# Pairing a minibinder with the strands of a mycobacterial protein

A β-strand edge poses a particular chemical problem. Its backbone offers hydrogen bonds to almost any extended chain, so a partner must distinguish itself through side chains that suit the neighboring greasy, polar and charged groups. Here an 81-residue minibinder faces that problem on the exported alanine and valine rich protein from Mycobacterium. Every structure and binding outcome below is computed, and none is measured.

Target: MDNGTFIADVTVSSVAPCDPPPGFGYTREGTYKGFPGSTVDRADVTIRAIRVPNPYILATVFSFNGVTPNADAYKPRASDAPDALDNVLVNAPNGAIVRGGVYWDAYRDPVSNVVLLDKKTGYHLAQWNL

Starting binder: ELRVVDDATVEDVRISPNSVEIVVRSTSDNAELHFSARLNADGSPDRFAVFARIPLRRGRTRIRIELIDAARGTLRIEIEN

Predicted starting complex, target first:
Amino acid sequence: MDNGTFIADVTVSSVAPCDPPPGFGYTREGTYKGFPGSTVDRADVTIRAIRVPNPYILATVFSFNGVTPNADAYKPRASDAPDALDNVLVNAPNGAIVRGGVYWDAYRDPVSNVVLLDKKTGYHLAQWNL
Amino acid sequence: ELRVVDDATVEDVRISPNSVEIVVRSTSDNAELHFSARLNADGSPDRFAVFARIPLRRGRTRIRIELIDAARGTLRIEIEN
């Protein structure tokens, strides 16, 4: 009977502050601002979905969380960014190479590490220390 | 380097500086595999870590994580069960 197979190459190549993307909740004219010292942080992510049930599971089942040196963890925040990783994954075929950004509201400390985890269980799979 | 936190039966462990492969067998659908490792990047500071707690199905599960391109920061993640 069936067994799940998940084979993917995942690259997290940078994390840096950025301007809030469209639809992030910070982009309304005249109403935008987070907490003092907060940033929007973006990770540059490339995924080669070699053998997955479908590439969109990287947006629906897994999460790229931004972790700070003080062990705060941010979940990705949805937006209308044209390069948002979950937006580009929606119709990606198997075998696709997908490039996109993961955006966080870093309202406390800046992101220093990226963690790939299972959303349902919270279990970590991998960590990039950038 | 690998630290295995075990609440399942481990059948095989293959460790190298840039990869970890674990084969585990569970007799139930309720077991978990815990492991952690650091993957080297040419004497660079510790840039990559594997930290996994994976729920197991009854039967055999093979997990492999490999640093396949340290300069780009690419990990190959394989889970078969």

In the starting model, binder strand 5 pairs with the target's C-terminal stretch, H124 to N129, and strand 7 pairs with G4 to V10. Mutations are always in the binder, and each mutant is built on and compared with the running best.

Mutant 1. What would you expect S44Y with F51N to do to binding? Prediction: An improvement. Loop position 44 has no lasting target contact either way. On strand 5, F51 rests against target H124 and makes a backbone bond to L125, while N51 only grazes them. Elsewhere, binder G73 gains a backbone bond to target V12. These contacts do not clearly explain the gain, and both mutations carry forward.

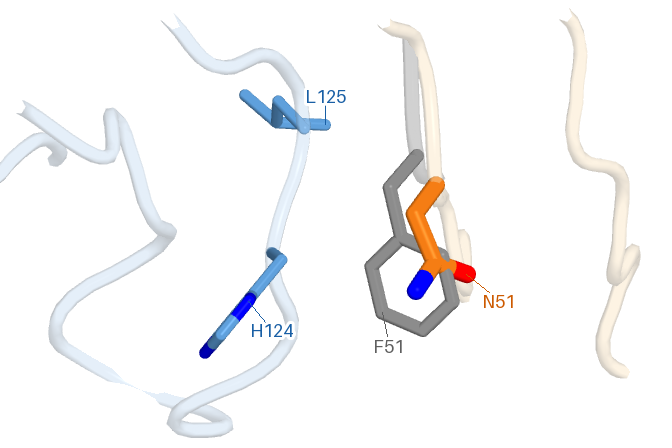
F51N beside target H124 and L125, with the old side chain gray, the new one orange and target residues blue. Dashes in these pictures mark polar contacts in a single prediction; some don't hold up in repeat predictions, and the text doesn't count them.

Mutant 2. Is binding enhanced by D46N with I65F? Prediction: Yes, enhanced. Loop residue 46 keeps its backbone hydrogen bond to target N129. On strand 6, I65 scarcely reaches target L125, whereas the larger F65 packs against it. That hydrophobic contact plausibly helps, although removing the charge at 46 may also matter. Both join the running best.

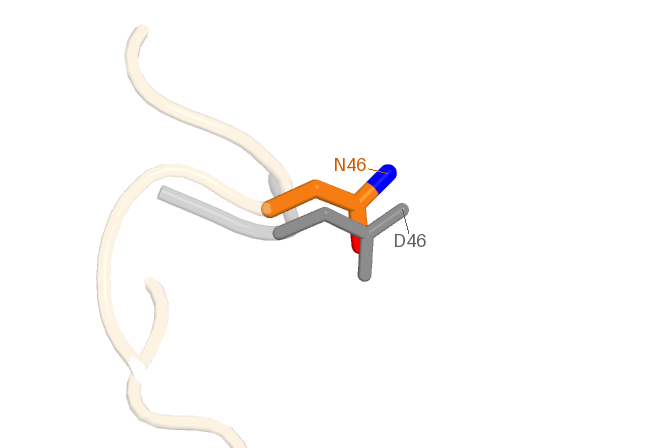
D46N, with no target residue near enough to be drawn.

Mutant 3. Is I68P an upgrade or a downgrade? Prediction: A downgrade. Both residues merely brush target D9, so the contacts say little. Proline lacks a backbone NH and may unsettle the binder's own strand 6. I68 stays.

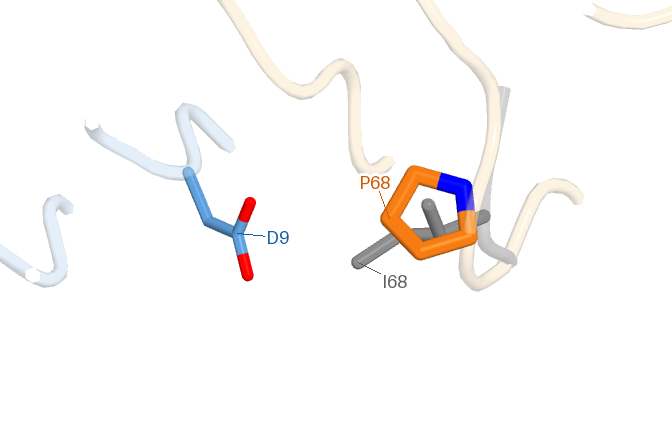
I68P near target D9.

Mutant 4. Would you class R47L with R53K as affinity-enhancing, affinity-reducing or neutral? Prediction: Affinity-reducing. On strand 5, R47 hydrogen-bonds to the backbone of target N129, which L47 hardly touches. K53 still lies against target Y123 but loses arginine's hydrogen bond to it and the backbone pairing with H124. Loosening either end of the strand could be responsible, and both arginines stay.

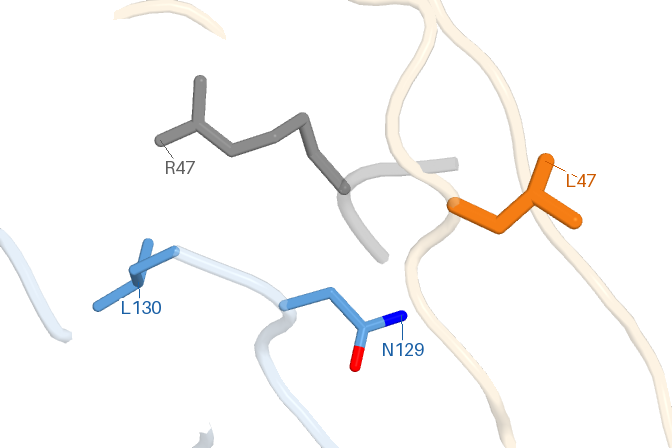
R47L beside target N129 and L130.

Mutant 5. In which direction do E32I and R47I push binding? Prediction: Downward. E32, on strand 4, packs and hydrogen-bonds with target Y123, but isoleucine has no polar tip and barely reaches it. I47 gives up the bonds to target N129. The lost polar contacts probably contribute, and neither mutation is kept.

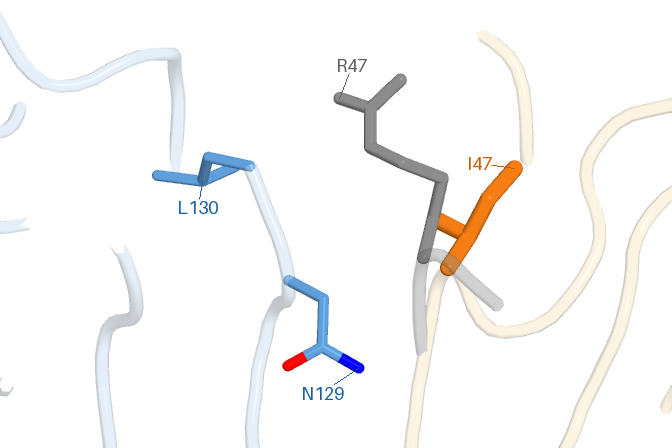
R47I beside target N129 and L130.

Mutant 6. What would you anticipate from N81Q? Prediction: Essentially no change. The binder's last residue pairs with target G4 through its backbone, which glutamine does equally well. The running best keeps N81.

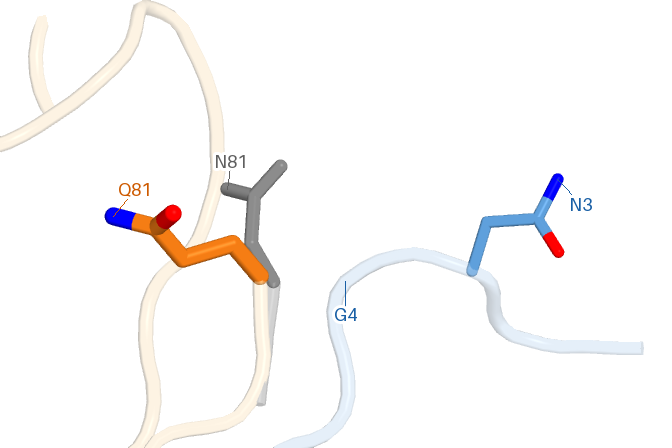
N81Q near target N3 and G4.

Mutant 7. Do R53F and R57P enhance binding? Prediction: No, they diminish it. F53 packs against target Y123 but loses the hydrogen bonds to Y123 and H124, suggesting that packing alone is insufficient here. In the following loop, P57 also loses arginine's faint contact with the target's N-terminus. Both are discarded.

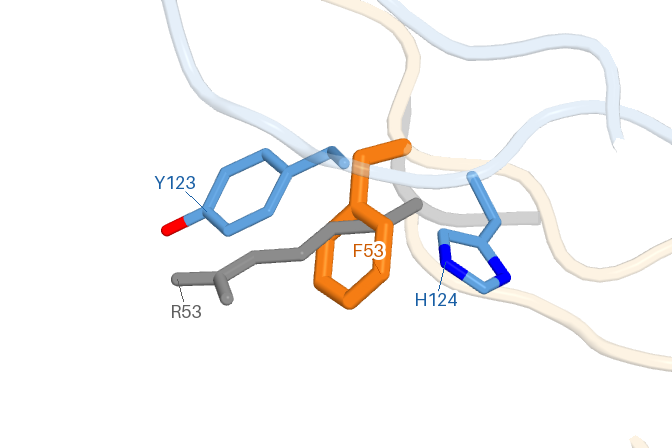
R53F beside target Y123 and H124.

Mutant 8. Is I68K with R76E an upgrade or a downgrade? Prediction: A large downgrade. On strand 7, R76 packs against target I7 and D9 and forms a salt bridge with D9. E76 instead puts a negative charge beside that aspartate. K68 makes its own bridge to D9, though close to the target's positive R48, and the substitute apparently cannot compensate. Neither is kept.

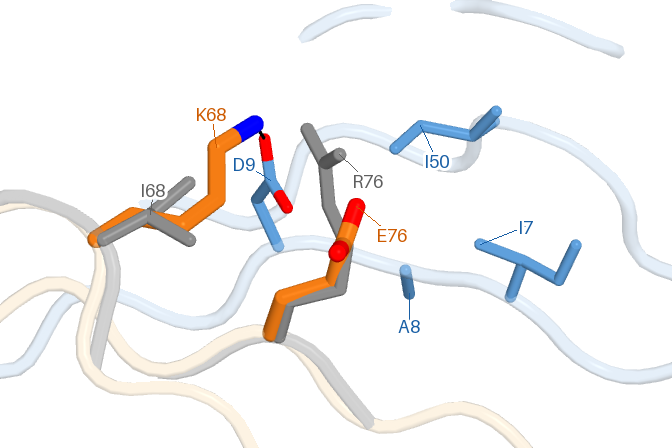
R76E and I68K near target I7, A8, D9 and I50.

Mutant 9. How would you classify the affinity effect of P55A with E78I? Prediction: Neutral. A55, at the end of strand 5, loses most of proline's contact with target Y123. On strand 7, I78 packs against target I7, as glutamate does. Either both changes matter little or they cancel, and the running best stands.

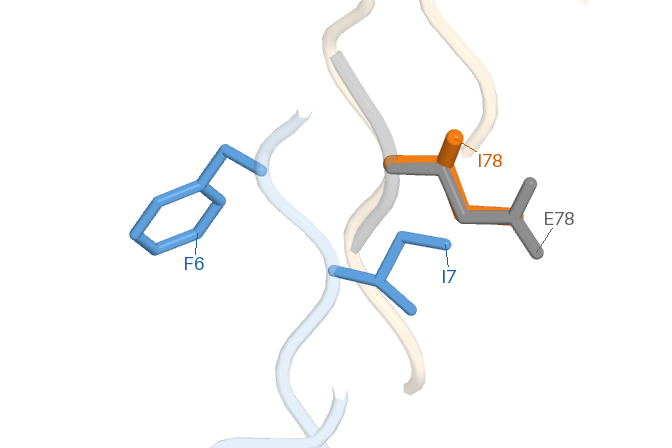
E78I beside target F6 and I7.

Mutant 10. Which way do E78W and E80V push binding? Prediction: Downward. These strand 7 positions still pack against target I7 and T5, respectively. However, binder R76 loses its contact with I7, and R53 its hydrogen bond to target Y123. The bulky tryptophan may crowd R76, though the pair leaves the cause uncertain. Both glutamates stay.

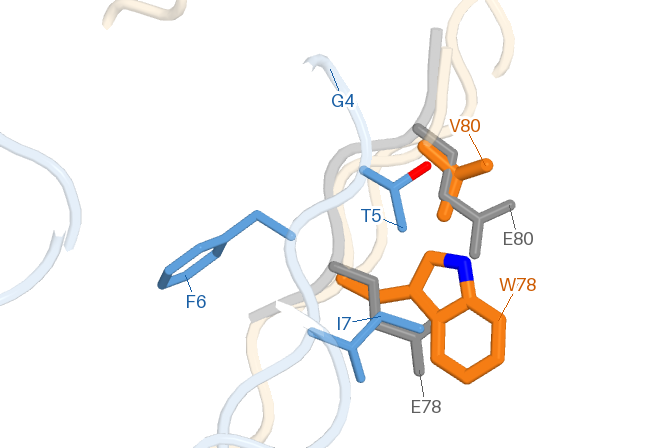
E78W and E80V along target G4 to I7.

Mutant 11. What would you expect from F48W with N51I on strand 5? Prediction: A steep decline. W48 packs against target W128, as phenylalanine does, and I51 only skims target H124 to Q127. Meanwhile, binder N46, A52 and G73 lose contacts with target N129, L125 and V12. An oversized residue at 48 could be displacing its neighbors, but I51 may share the blame. Both are dropped.

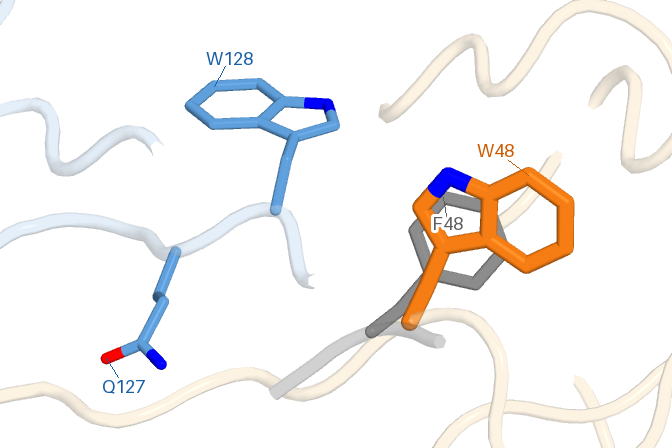
F48W beside target Q127 and W128.

Mutant 12. Does F48I enhance binding? Prediction: Yes, it does. Isoleucine retains the packing against target W128. Binder I77 gains contact with target F6, though that also happens in several losing mutants, and R53 loses its backbone bond to target H124. A compact, β-branched side chain may simply suit this strand position better than a ring. I48 enters the running best.

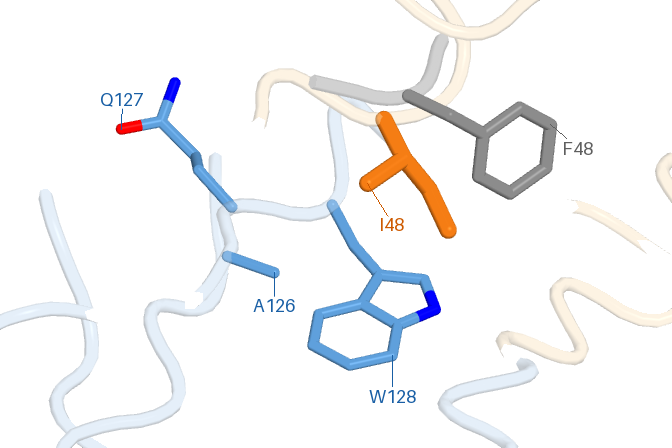
F48I beside target A126, Q127 and W128.

Mutant 13. Is R76D an upgrade or a downgrade? Prediction: A downgrade. Aspartate loses the packing on target I7 and D9 and replaces the salt bridge with like charges side by side. This single mutation supports the reading of mutant 8, that an acid is a poor neighbor for D9. R76 stays.

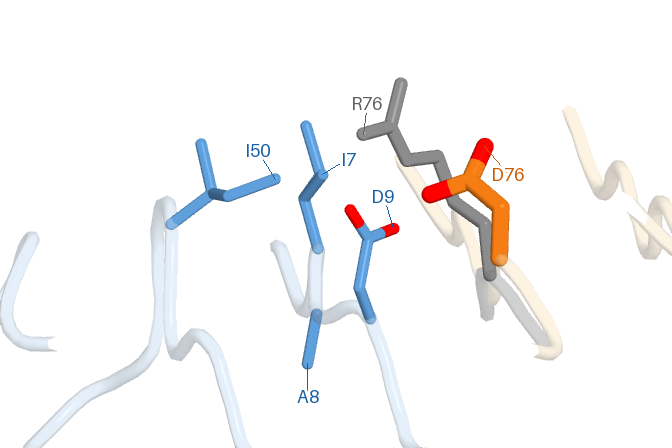
R76D near target I7, A8, D9 and I50.

Mutant 14. Is R47G with I48F affinity-enhancing, affinity-reducing or neutral? Prediction: Affinity-reducing. G47 preserves backbone pairing with target N129, and F48 spreads across target A126, Q127 and W128, but binder G73 loses its bond to target V12. The result agrees with the preference for isoleucine in mutant 12, although glycine may also make strand 5 too flexible. Neither is kept.

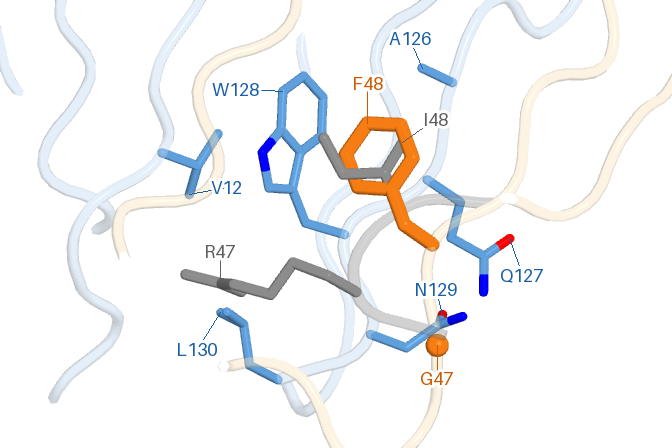
I48F and R47G near target V12 and A126 to L130.

Mutant 15. In which direction do T74Y and I79L on strand 7 push binding? Prediction: Sharply downward. Y74 still packs against target D9 but hydrogen-bonds to it instead of T11. L79 keeps its backbone bond to target F6 and adds packing, while binder R76 loses contact with target I7. The contacts hardly account for so large a drop, though both mutations remove strand-favoring β-branched residues. Both are discarded.

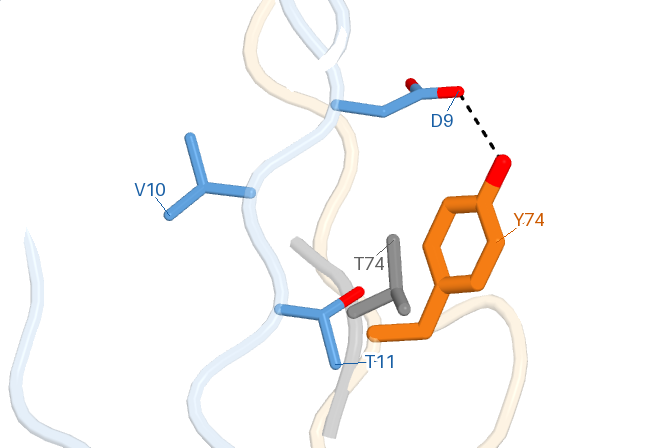
T74Y beside target D9, V10 and T11.

Mutant 16. What would you anticipate from E1P with I77Y? Prediction: An improvement. Position 1 makes no persistent target contact. On strand 7, Y77 keeps isoleucine's backbone bond to target A8 and its packing on F6, and also reaches F62. Binder R53 regains its pairing with target H124. The extended aromatic contact is the likelier cause, though it is not tested alone. Both carry forward.

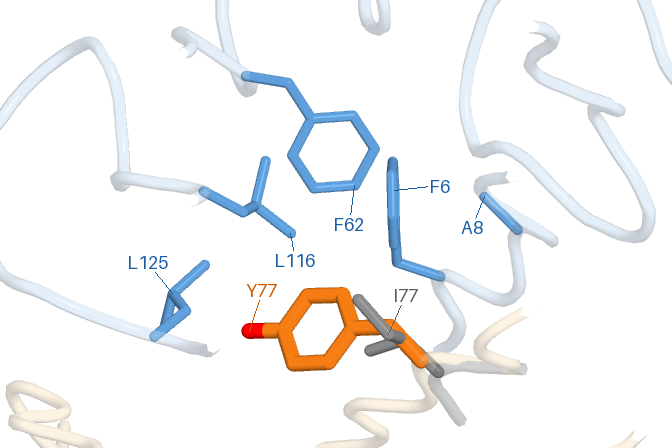
I77Y among target F6, A8, F62, L116 and L125.

Mutant 17. Is binding enhanced by N51F? Prediction: No, essentially unaltered. In the running best, N51 now pairs with the backbone of target L125. Phenylalanine keeps this and adds packing and a backbone bond to target H124, to no evident benefit. That cautions against crediting mutant 1's gain to asparagine alone. N51 stays.

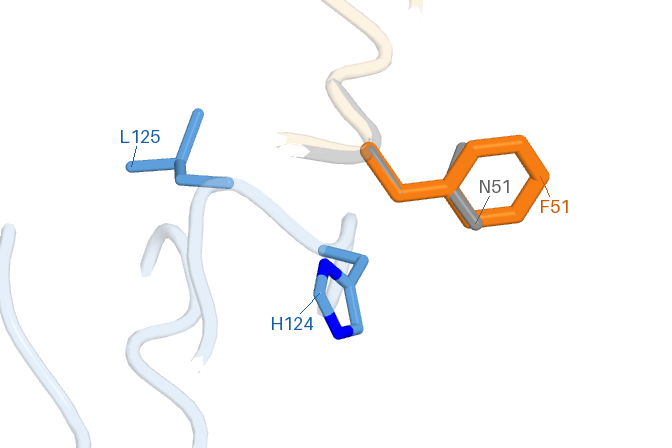
N51F beside target H124 and L125.

Mutant 18. Is A52M with I54V an upgrade or a downgrade? Prediction: A downgrade. On strand 5, M52 packs against target L125 as alanine does, while V54 loses isoleucine's light touch on it. Binder E32, R53 and P55 all lose contacts with target Y123 or H124. Methionine may wedge the strand away, or valine may support it less well. Neither is kept.

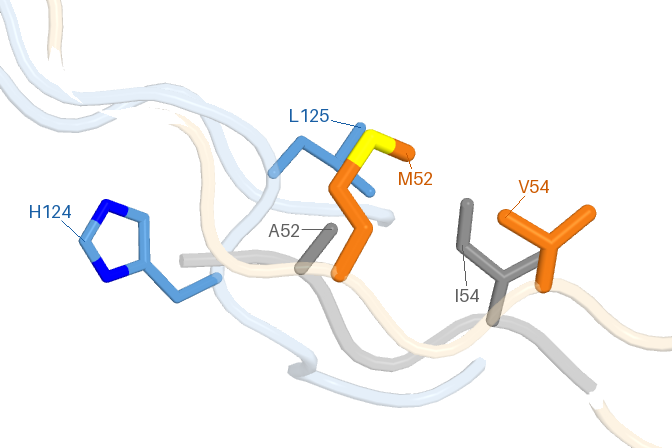
A52M and I54V near target H124 and L125.

The overall best is mutant 16, which carries E1P, S44Y, D46N, F48I, F51N, I65F and I77Y. It is predicted to bind far better than the starting design, and its interface is modelled with confidence.

Final binder: PLRVVDDATVEDVRISPNSVEIVVRSTSDNAELHFSARLNADGYPNRIAVNARIPLRRGRTRIRFELIDAARGTLRYEIEN

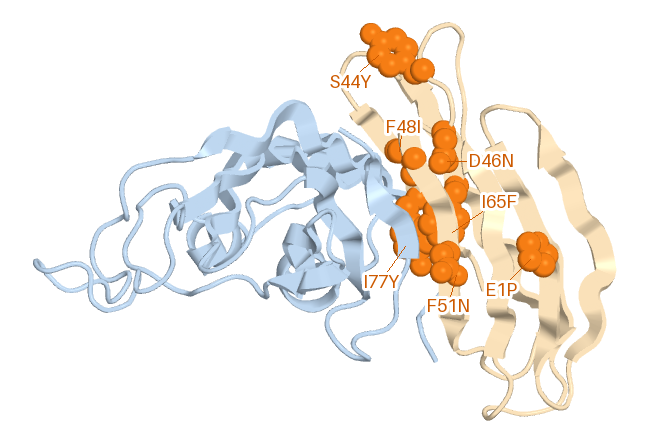
The final complex, with the target pale blue, the binder pale orange and side chains that differ from the start shown as orange spheres.

What does this target want? The predictions favor a binder that pairs along both target stretches, with strand 5 against H124 to N129 and strand 7 and its flanks against G4 to V12. They prefer compact isoleucine at binder position 48, against target W128. Aromatic residues appear to suit position 65, against target L125 and A126, and position 77, against F6 and F62, although each arrives with a second mutation.

Among polar contacts, the clearest predicted preference is arginine over an acid at binder position 76, opposite target D9. Paired mutations also argue for keeping binder R47 at target N129, E32 and R53 at target Y123, and T74 at target T11. Binder positions 51 and 81 tolerate some change. The predictions discourage an acid at 76, proline at 68 and a ring at 48, and more tentatively, extra bulk at 52 or 74, even when the larger side chain still touches the target.